# A nanobody against the GreA/GreB C-terminal domain

The target was a Flavobacteriales protein containing the C-terminal domain of transcription elongation factor GreA/GreB.

Target sequence: MKNLKPIILLSEYQELRDLIKRNPNESKQLSEELDRAIVIKEEELNKKIIRVGSEVEFEVVKTKTKMKIQLVLPEESNLKAQKVSIFAPLGTALIGFSENDEVEWDMPGGKMLLKILKVSNEHLEI

Starting nanobody (VHH): QVQLVESGGGSVQAGGSLRLSCAASGKTYSISAMGWFRQAPGKEREGVAALEVYLDIPYYADSVKGRFTVSLDNAKNTVYLQMNSLKPEDTALYYCAALTGGSSGWGPRSSYYYWGQGTQVTVSA

Here is the predicted structure of the unmutated complex.
């Protein structure tokens, strides 16, 4: 539901804001999500929060289709490797949310509901 | 920036087929969806077909379902519109558009960031 707010680590929030500044035409949706985000410090960070670099397994609720992606910076995007840019509507829909959350994903035909099944962050340094 | 170049327009008799192409260049890693709009003289621009690029999910306007097919090549930089069973009502200037994040929806509203110059499709009775 859209009442959930994304939870973003302070240092990463600042990095994302810098990225948005350099790419204003490609980042409007991400900017809107960050405007409503809850910003936390490292000691508050939960291992199941989706961040840049996270591996995410989710289900499209309507179709029950399961997908696994890695959330990445725009320059690292690679569809064959299922690396999804933070600027893409799918990436923006996922950032800052956690396992078991349901989030809306904007598509050409309308919004779809995604259920986050698993978040893997052990490859991230913090 | 993303630049879009359309091709493949032309004239055809009703019942015929055409294939439009749209090649994207520039910061193409930022594209999340590509699609086609059209505008007939004196009418508002309307959405025709679009493709979400990560899950390859198509969307079609009701007026073209079953007749038009949108697709993306393996490089993910070129989107196609295969138009079959063309009708005079399909006559329009066809535009390619790319969504680079940002807004919700893919309809005729202004959620798209980059547009091509358009390619003319004319269908005679």
């Amino acid at each position: 539901m859209k009442n959930l707010k994304p939870i973003i680590l302070l240092s990463e929030y600042q990095e994302l804001r810098d990225l948005i500044k350099r790419n204003p035409n490609e980042s409007k949706q991400l900017s809107e999500e960050l405007d409503r985000a809850i910003v936390i410090k490292e000691e508050e960070l939960n291992k199941k929060i989706i961040r840049v670099g996270s591996e995410v397994e989710f289900e499209v609720v309507k179709t029950k289709t399961k997908m696994k992606i890695q959330l990445v910076l725009p320059e690292e995007s690679n569809l064959k490797a299922q690396k999804v840019s933070i600027f893409a509507p799918l990436g923006t829909a996922l950032i800052g949310f956690s396992e078991n959350d349901e989030v809306e994903w904007d598509m050409p035909g309308g919004k779809m509901l995604l259920k986050i099944l698993k978040v893997s962050n052990e490859h991230l340094e913090i | 920036q993303v630049q879009l170049v359309e091709s493949g327009g032309g004239s055809v008799q009703a019942g015929g087929s055409l294939r439009l192409s749209c090649a994207a260049s520039g910061k193409t890693y930022s594209i999340s969806a590509m699609g086609w709009f059209r505008q007939a003289p004196g009418k508002e621009r309307e959405g025709v077909a679009a493709l979400e690029v990560y899950l390859d999910i198509p969307y079609y306007a009701d007026s073209v379902k079953g007749r038009f097919t949108v697709s993306l090549d393996n490089a993910k930089n070129t989107v196609y519109l295969q138009m079959n069973s063309l009708k005079p009502e399909d006559t329009a200037l066809y535009y390619c558009a790319a969504l680079t994040g940002g807004s919700s929806g893919w309809g005729p509203r202004s959620s798209y960031y980059y547009w091509g110059q358009g390619t003319q499709v004319t269908v005679s009775a």

The starting design had no well-defined position on the target, so none of its three binding loops (CDR1, CDR2 and CDR3) could be assigned dependable contacts. All structures and effects described here came from computation, not from experiment.

Each candidate was compared with its parent, the best design up to that point, and its substitutions were carried forward only where stated. Residues are numbered sequentially along each chain, not by an antibody scheme.

## Ser30Leu + Thr100Ser

Ser30Leu + Thr100Ser was predicted to boost binding and became the parent. The nanobody now adopted a defined pose, with Leu30 in CDR1 and Ser100 in CDR3 both against the target's helical Glu26. Leucine may have supplied useful nonpolar surface, although either substitution could have been responsible.

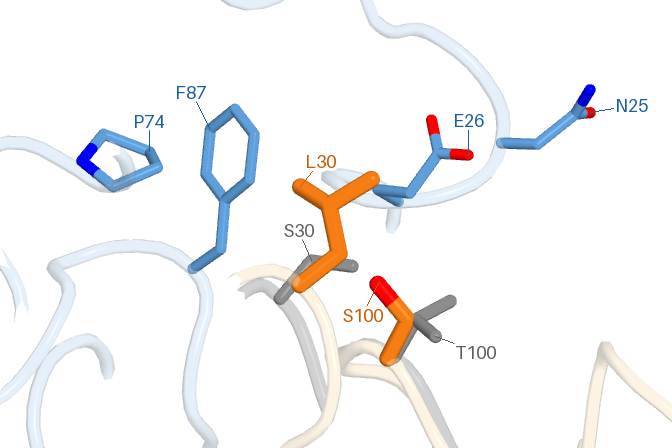
Ser30Leu + Thr100Ser, with old side chains in gray, new ones in orange, and target Asn25, Glu26, Pro74 and Phe87 in blue. These views use one predicted model apiece and draw its polar contacts as dashes; the discussion ignores those that don't recur across predictions.

## Tyr29Phe + Leu30Ser

The CDR1 pair Tyr29Phe + Leu30Ser was computed to be unfavorable. Phe29 kept target Pro74 but exchanged Glu75 for Phe87, while Ser30 still met target Glu26. A new hydrogen bond from binder Lys27 to target Asn23 apparently could not offset losing the hydroxyl, the leucine's bulk, or both.

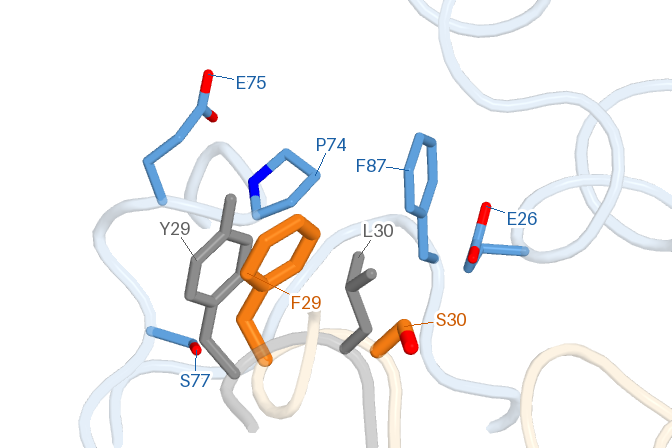
Tyr29Phe + Leu30Ser beside target Glu26, Pro74, Glu75 and Phe87.

## Tyr54Phe + Tyr59Arg

In CDR2, Tyr54Phe + Tyr59Arg sharply diminished predicted binding. Tyr54 had rested against target Leu79, Val84 and Ala88, and Tyr59 against target Pro108 and Gly109. The candidate could not be placed reliably, perhaps because arginine suited that uncharged loop poorly or because the Tyr54 hydroxyl mattered.

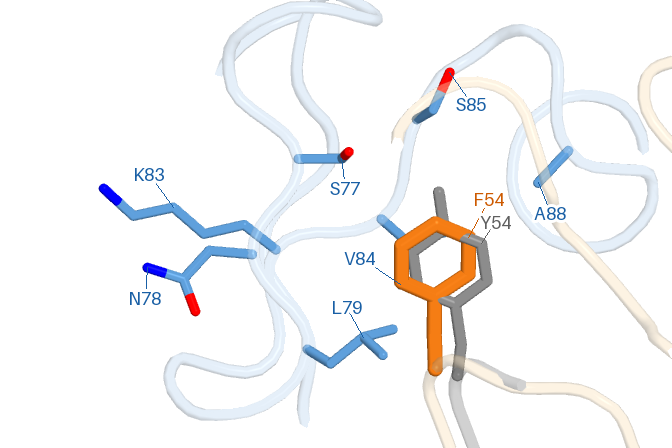
Tyr54Phe with target Leu79, Val84, Ser85 and Ala88.

## Tyr59Ser + Gly105Leu

Tyr59Ser + Gly105Leu was predicted to diminish binding. The smaller Ser59 reached target Pro108 but no longer Gly109. In CDR3, Leu105 lay against target Pro108 without the backbone hydrogen bond that glycine had made to Met107, and binder Trp106 lost its packing against that proline.

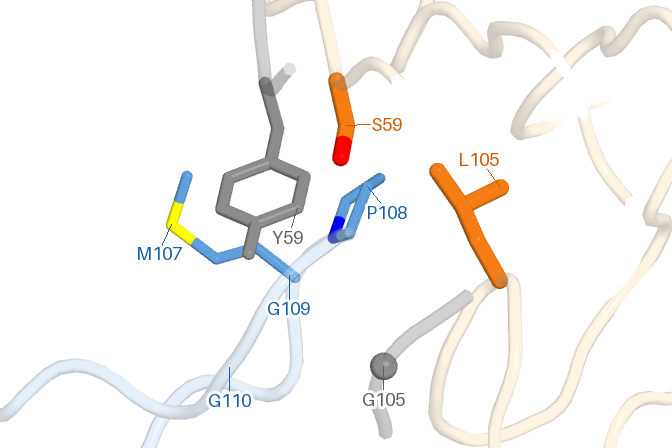
Tyr59Ser + Gly105Leu along target Met107, Pro108 and Gly109.

## Ser100Asn + Gly101Leu

The computed effect of Ser100Asn + Gly101Leu was unfavorable. Asn100 hydrogen-bonded to the target backbone at Asn25 and Glu26, and the Leu101 backbone to target Gln29, where glycine had only grazed the surface. Binder Trp106, however, stopped packing against target Pro108, suggesting that local gains came at a cost further along CDR3.

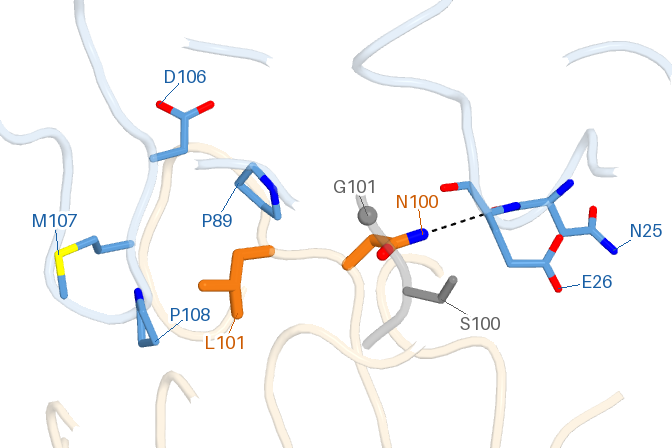
Ser100Asn + Gly101Leu with target Asn25, Glu26 and Pro108, the old binder superimposed on the new pose.

## Leu30Ser + Gly105Pro

Leu30Ser + Gly105Pro was computed to be strongly unfavorable, leaving no settled pose. Leu30 had contacted target Glu26, and Gly105 had bonded backbone to backbone with target Met107. Proline lacks an amide hydrogen and restricts the chain, which may have compounded the loss of leucine.

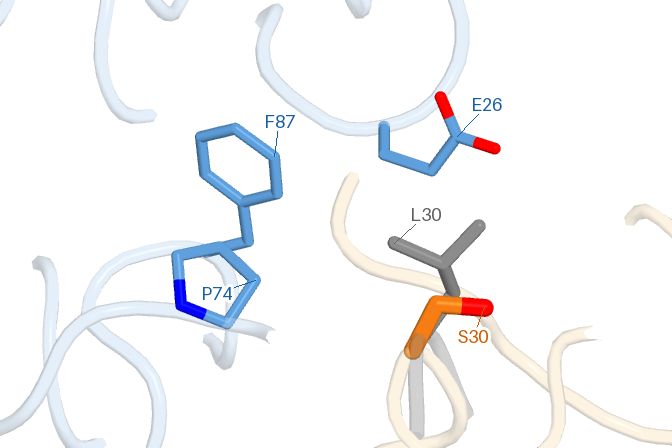
Leu30Ser near target Glu26, Pro74 and Phe87.

## Tyr29Leu + Glu52Ala

With Tyr29Leu + Glu52Ala, predicted binding fell steeply and the placement became uncertain. Tyr29 had covered target Pro74 and Glu75, while Glu52 in CDR2 had leaned on target Trp105. Both replacements were smaller and probably filled these sites less well.

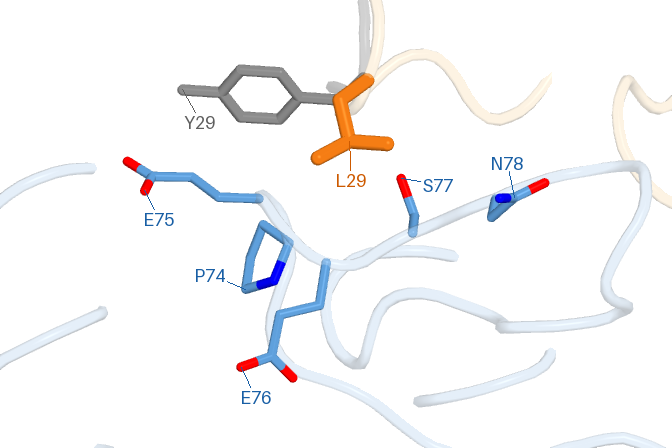
Tyr29Leu, overlaid on the parent's pose, with target Pro74, Glu75 and Ser77.

## Tyr54Arg + Tyr59Asn

Tyr54Arg + Tyr59Asn was predicted to diminish binding greatly, and no dependable complex emerged. The substitutions removed the rings facing target Leu79, Val84 and Ala88 at one site and Pro108 at the other. Charged or small polar groups were plausibly poor partners for these largely nonpolar surfaces.

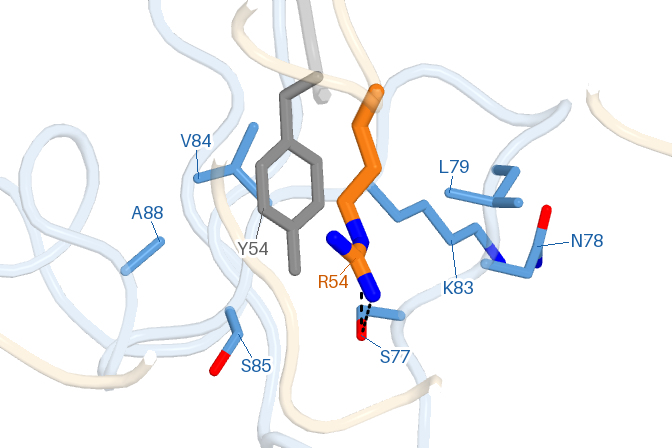
Tyr54Arg with target Leu79, Lys83, Val84 and Ala88.

## Gly105Thr + Trp106Phe

Gly105Thr + Trp106Phe was computed to be favorable and was carried forward. Both positions gave up backbone hydrogen bonds, to target Met107 and Pro108 respectively. Thr105 only brushed the target, and Phe106 made no lasting contact.

The benefit seemed indirect: binder Glu52 gained packing against target Pro108, while binder Ser100 and Ser104 formed hydrogen bonds to the target backbone at Glu26 and Met107, respectively.

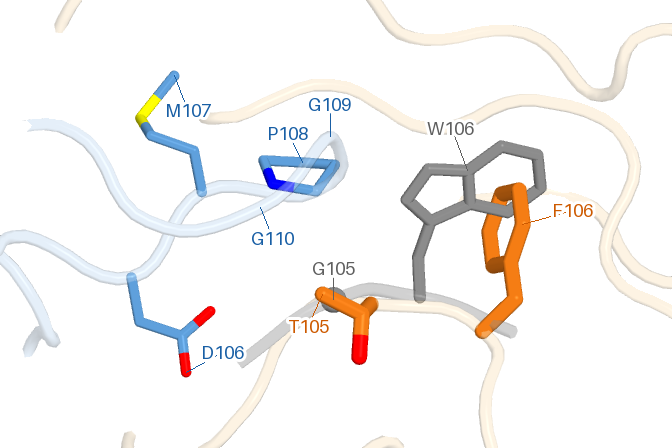
Gly105Thr + Trp106Phe beside target Asp106, Met107, Pro108 and Gly110.

## Gly102Asn + Ser104Thr

For Gly102Asn + Ser104Thr, the prediction was strongly unfavorable. The hydrogen bonds from Gly102 to target Gln29 and from Ser104 to target Met107 gave way to glancing contacts. Target Glu26 also lost its bond with binder Ser100 and its packing with binder Tyr114, as though added bulk had displaced CDR3.

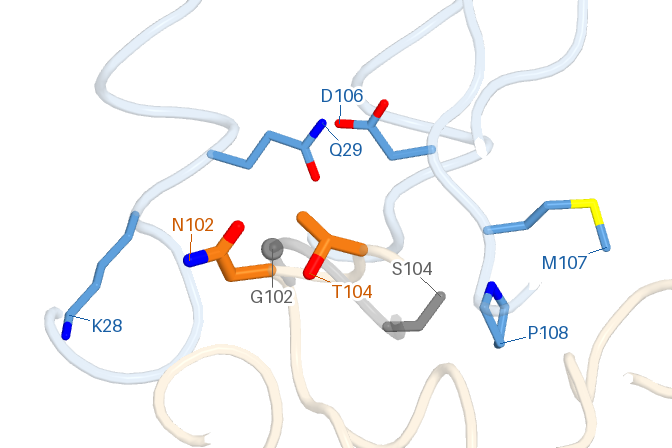
Gly102Asn + Ser104Thr with target Lys28, Gln29, Met107 and Pro108.

## Leu30Phe + Leu55Phe

Leu30Phe + Leu55Phe was predicted to boost binding greatly, and this candidate became the parent. Phe30 retained target Glu26 and Phe87 and added Asn23 and Pro74. In CDR2, Phe55 retained target Met67 and Trp105 and extended to Ile69, Gln82 and Leu90.

Although binder Tyr54 lost contact with target Ala88, the broad rings probably filled space that the leucines had left open. Their individual contributions were not separated.

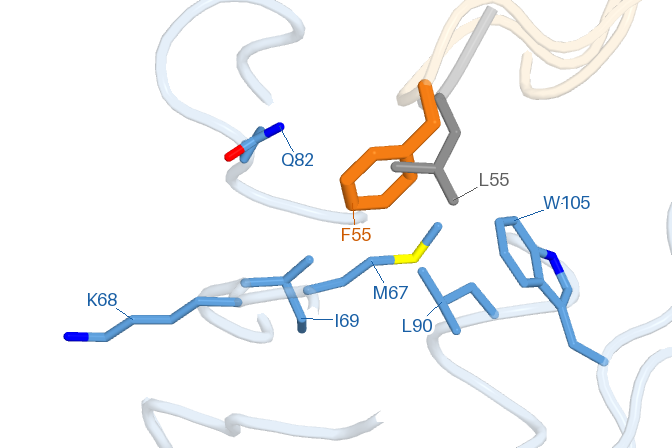
Leu55Phe among target Met67, Ile69, Gln82, Leu90 and Trp105.

## Tyr29Trp + Phe55Tyr

Tyr29Trp + Phe55Tyr was computed to be highly unfavorable, with no clear binding orientation. In the parent, Tyr29 had hydrogen-bonded to target Glu75 and, through its backbone, to Ser77. Tryptophan may have disrupted that fit, or the new hydroxyl at binder position 55 may have been costly to bury in its mostly hydrophobic site.

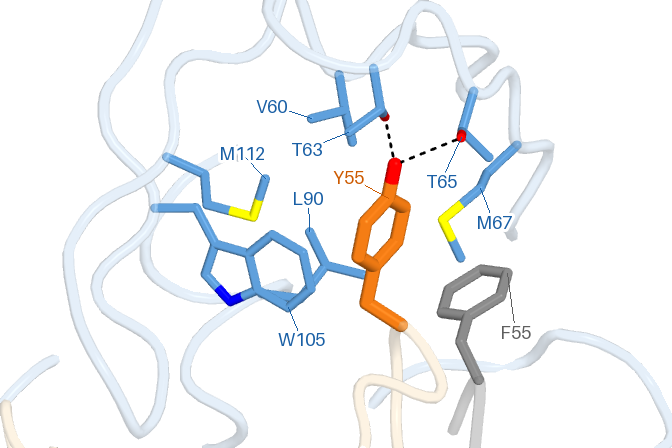
Phe55Tyr with target Met67, Leu90 and Trp105.

## Glu52Ala + Tyr113Arg

Glu52Ala + Tyr113Arg markedly diminished predicted binding and left the pose unresolved. Glu52 had lain against target Trp105 and Pro108, which alanine was probably too short to span. In CDR3, Tyr113 had offered target Asn25 both packing and a hydrogen bond.

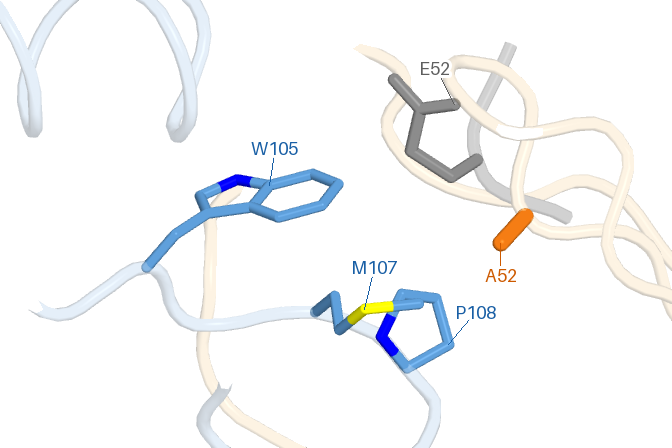
Glu52Ala beside target Trp105, Met107 and Pro108.

## Ile57Pro + Thr105Arg

The pair Ile57Pro + Thr105Arg was computed to be very unfavorable and could not be docked with confidence. Ile57 had made hydrophobic contact with target Trp105 and Met107, whereas Thr105 had merely skimmed the surface. Proline may have distorted CDR2, though the bulky arginine could also have interfered.

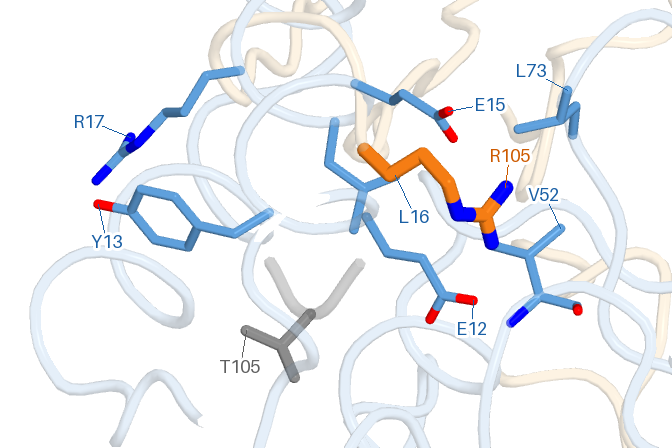
Thr105Arg, overlaid on the parent's pose, with target Glu12, Tyr13, Leu16 and Arg17.

## Tyr29Ile + Leu51Ser

Tyr29Ile + Leu51Ser was predicted to diminish binding severely. Ile29 scarcely reached target Pro74 and Glu75 and lacked the tyrosine's hydrogen bonds, while position 51 lost its faint contact with target Pro108. Binder Tyr54 gained bonds to target Ser77 and Gln82, but framework Gln1 lost those to target Asn23 and Glu26, suggesting a wider shift.

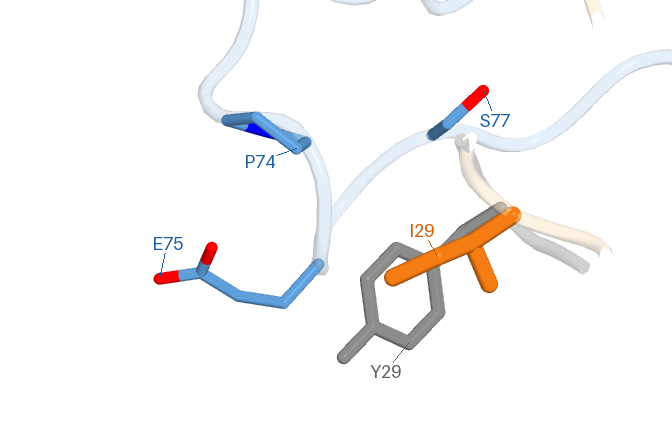
Tyr29Ile near target Pro74, Glu75 and Ser77.

## Ser104Gly + Tyr113Arg

Ser104Gly + Tyr113Arg was computed to be unfavorable. Position 104 loosened its contact with target Pro108, and Arg113 touched target Asn25 without hydrogen-bonding to it. Binder Gly101 and Ser103 gained bonds to target Gln29 and Asp106, apparently too little compensation, since binder Gln1 and the Tyr29 backbone lost theirs.

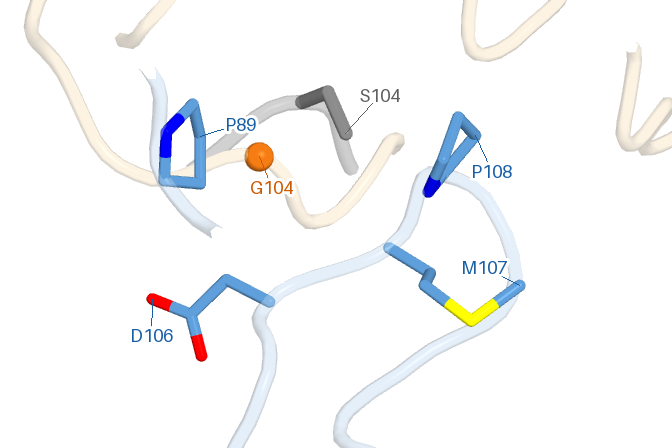
Ser104Gly with target Pro89, Asp106, Met107 and Pro108.

## Tyr54Lys + Gly102Pro

Tyr54Lys + Gly102Pro brought a large predicted loss of binding and an indeterminate pose. Tyr54 had packed against target Ser77, Leu79 and Val84 while bonding to the Ser85 backbone, a dual role that lysine was unlikely to fill. Proline may also have prevented the backbone bond from position 102 to target Gln29.

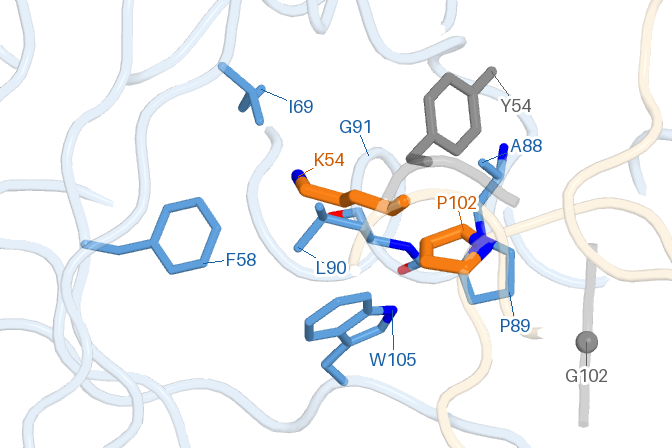
Tyr54Lys + Gly102Pro, overlaid on the parent's pose, with target Ala88, Pro89, Leu90 and Trp105.

## Gly101Asn + Ser103Ile

Gly101Asn + Ser103Ile was predicted to diminish binding. Asn101 replaced glycine's light contacts with hydrogen bonds to the target backbone at Glu26, Lys28 and Gln29. Ile103, like serine, hardly met target Asp106. These contacts did not explain the decline.

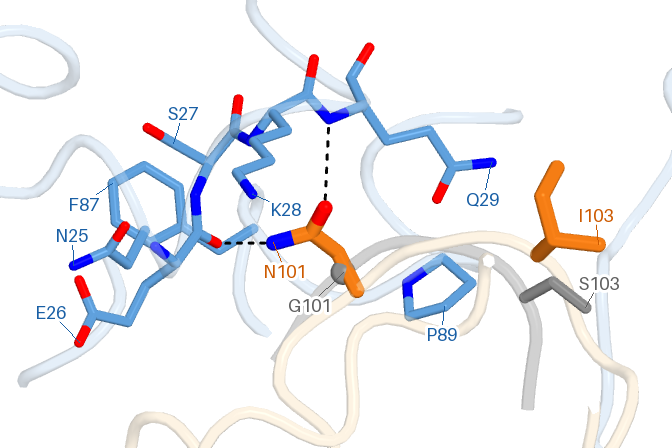
Gly101Asn + Ser103Ile with target Glu26, Ser27, Lys28 and Gln29.

## The resulting design and the target's preferences

The best design was the Leu30Phe + Leu55Phe candidate, which was predicted to bind far better than the start. In all, it carried Ser30Phe + Leu55Phe + Thr100Ser + Gly105Thr + Trp106Phe.

Final sequence: QVQLVESGGGSVQAGGSLRLSCAASGKTYFISAMGWFRQAPGKEREGVAALEVYFDIPYYADSVKGRFTVSLDNAKNTVYLQMNSLKPEDTALYYCAALSGGSSTFGPRSSYYYWGQGTQVTVSA

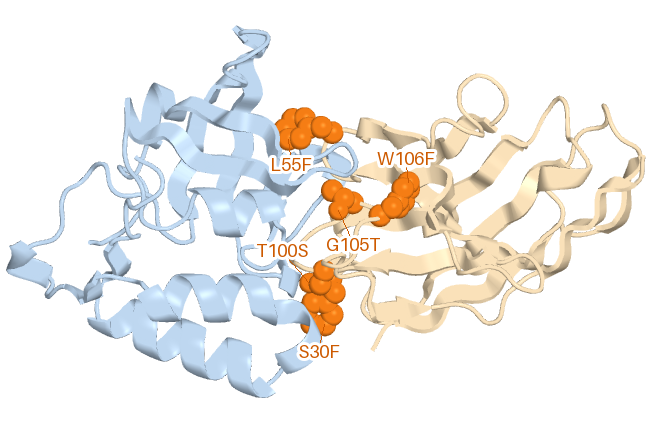
The final complex, with the target in pale blue, the binder in pale orange and side chains that differ from the start as orange spheres.

Because substitutions came in pairs, preferences at single positions remained inferences. The predictions favored an aromatic interface in CDR1 and CDR2, with phenylalanine at binder position 30 against target Pro74 and Phe87, and at 55 against target Met67, Ile69, Leu90 and Trp105. Tyrosine was preferred at binder positions 29, 54 and 113, where it combined packing with hydrogen bonding. Binder Glu52, Ile57 and Tyr59 covered the target stretch from Trp105 to Gly109.

In CDR3, the predictions favored small residues from Ser100 to Ser104, followed by Thr105 and Phe106. Binder Ser100 and Gly102 engaged target Glu26 and Gln29, with support at Glu26 from binder Gln1 and Tyr114. The computed results argued against enlarging those small residues, introducing proline or positive charge at the loop positions tested, and replacing the interface tyrosines, even when new hydrogen bonds appeared in exchange.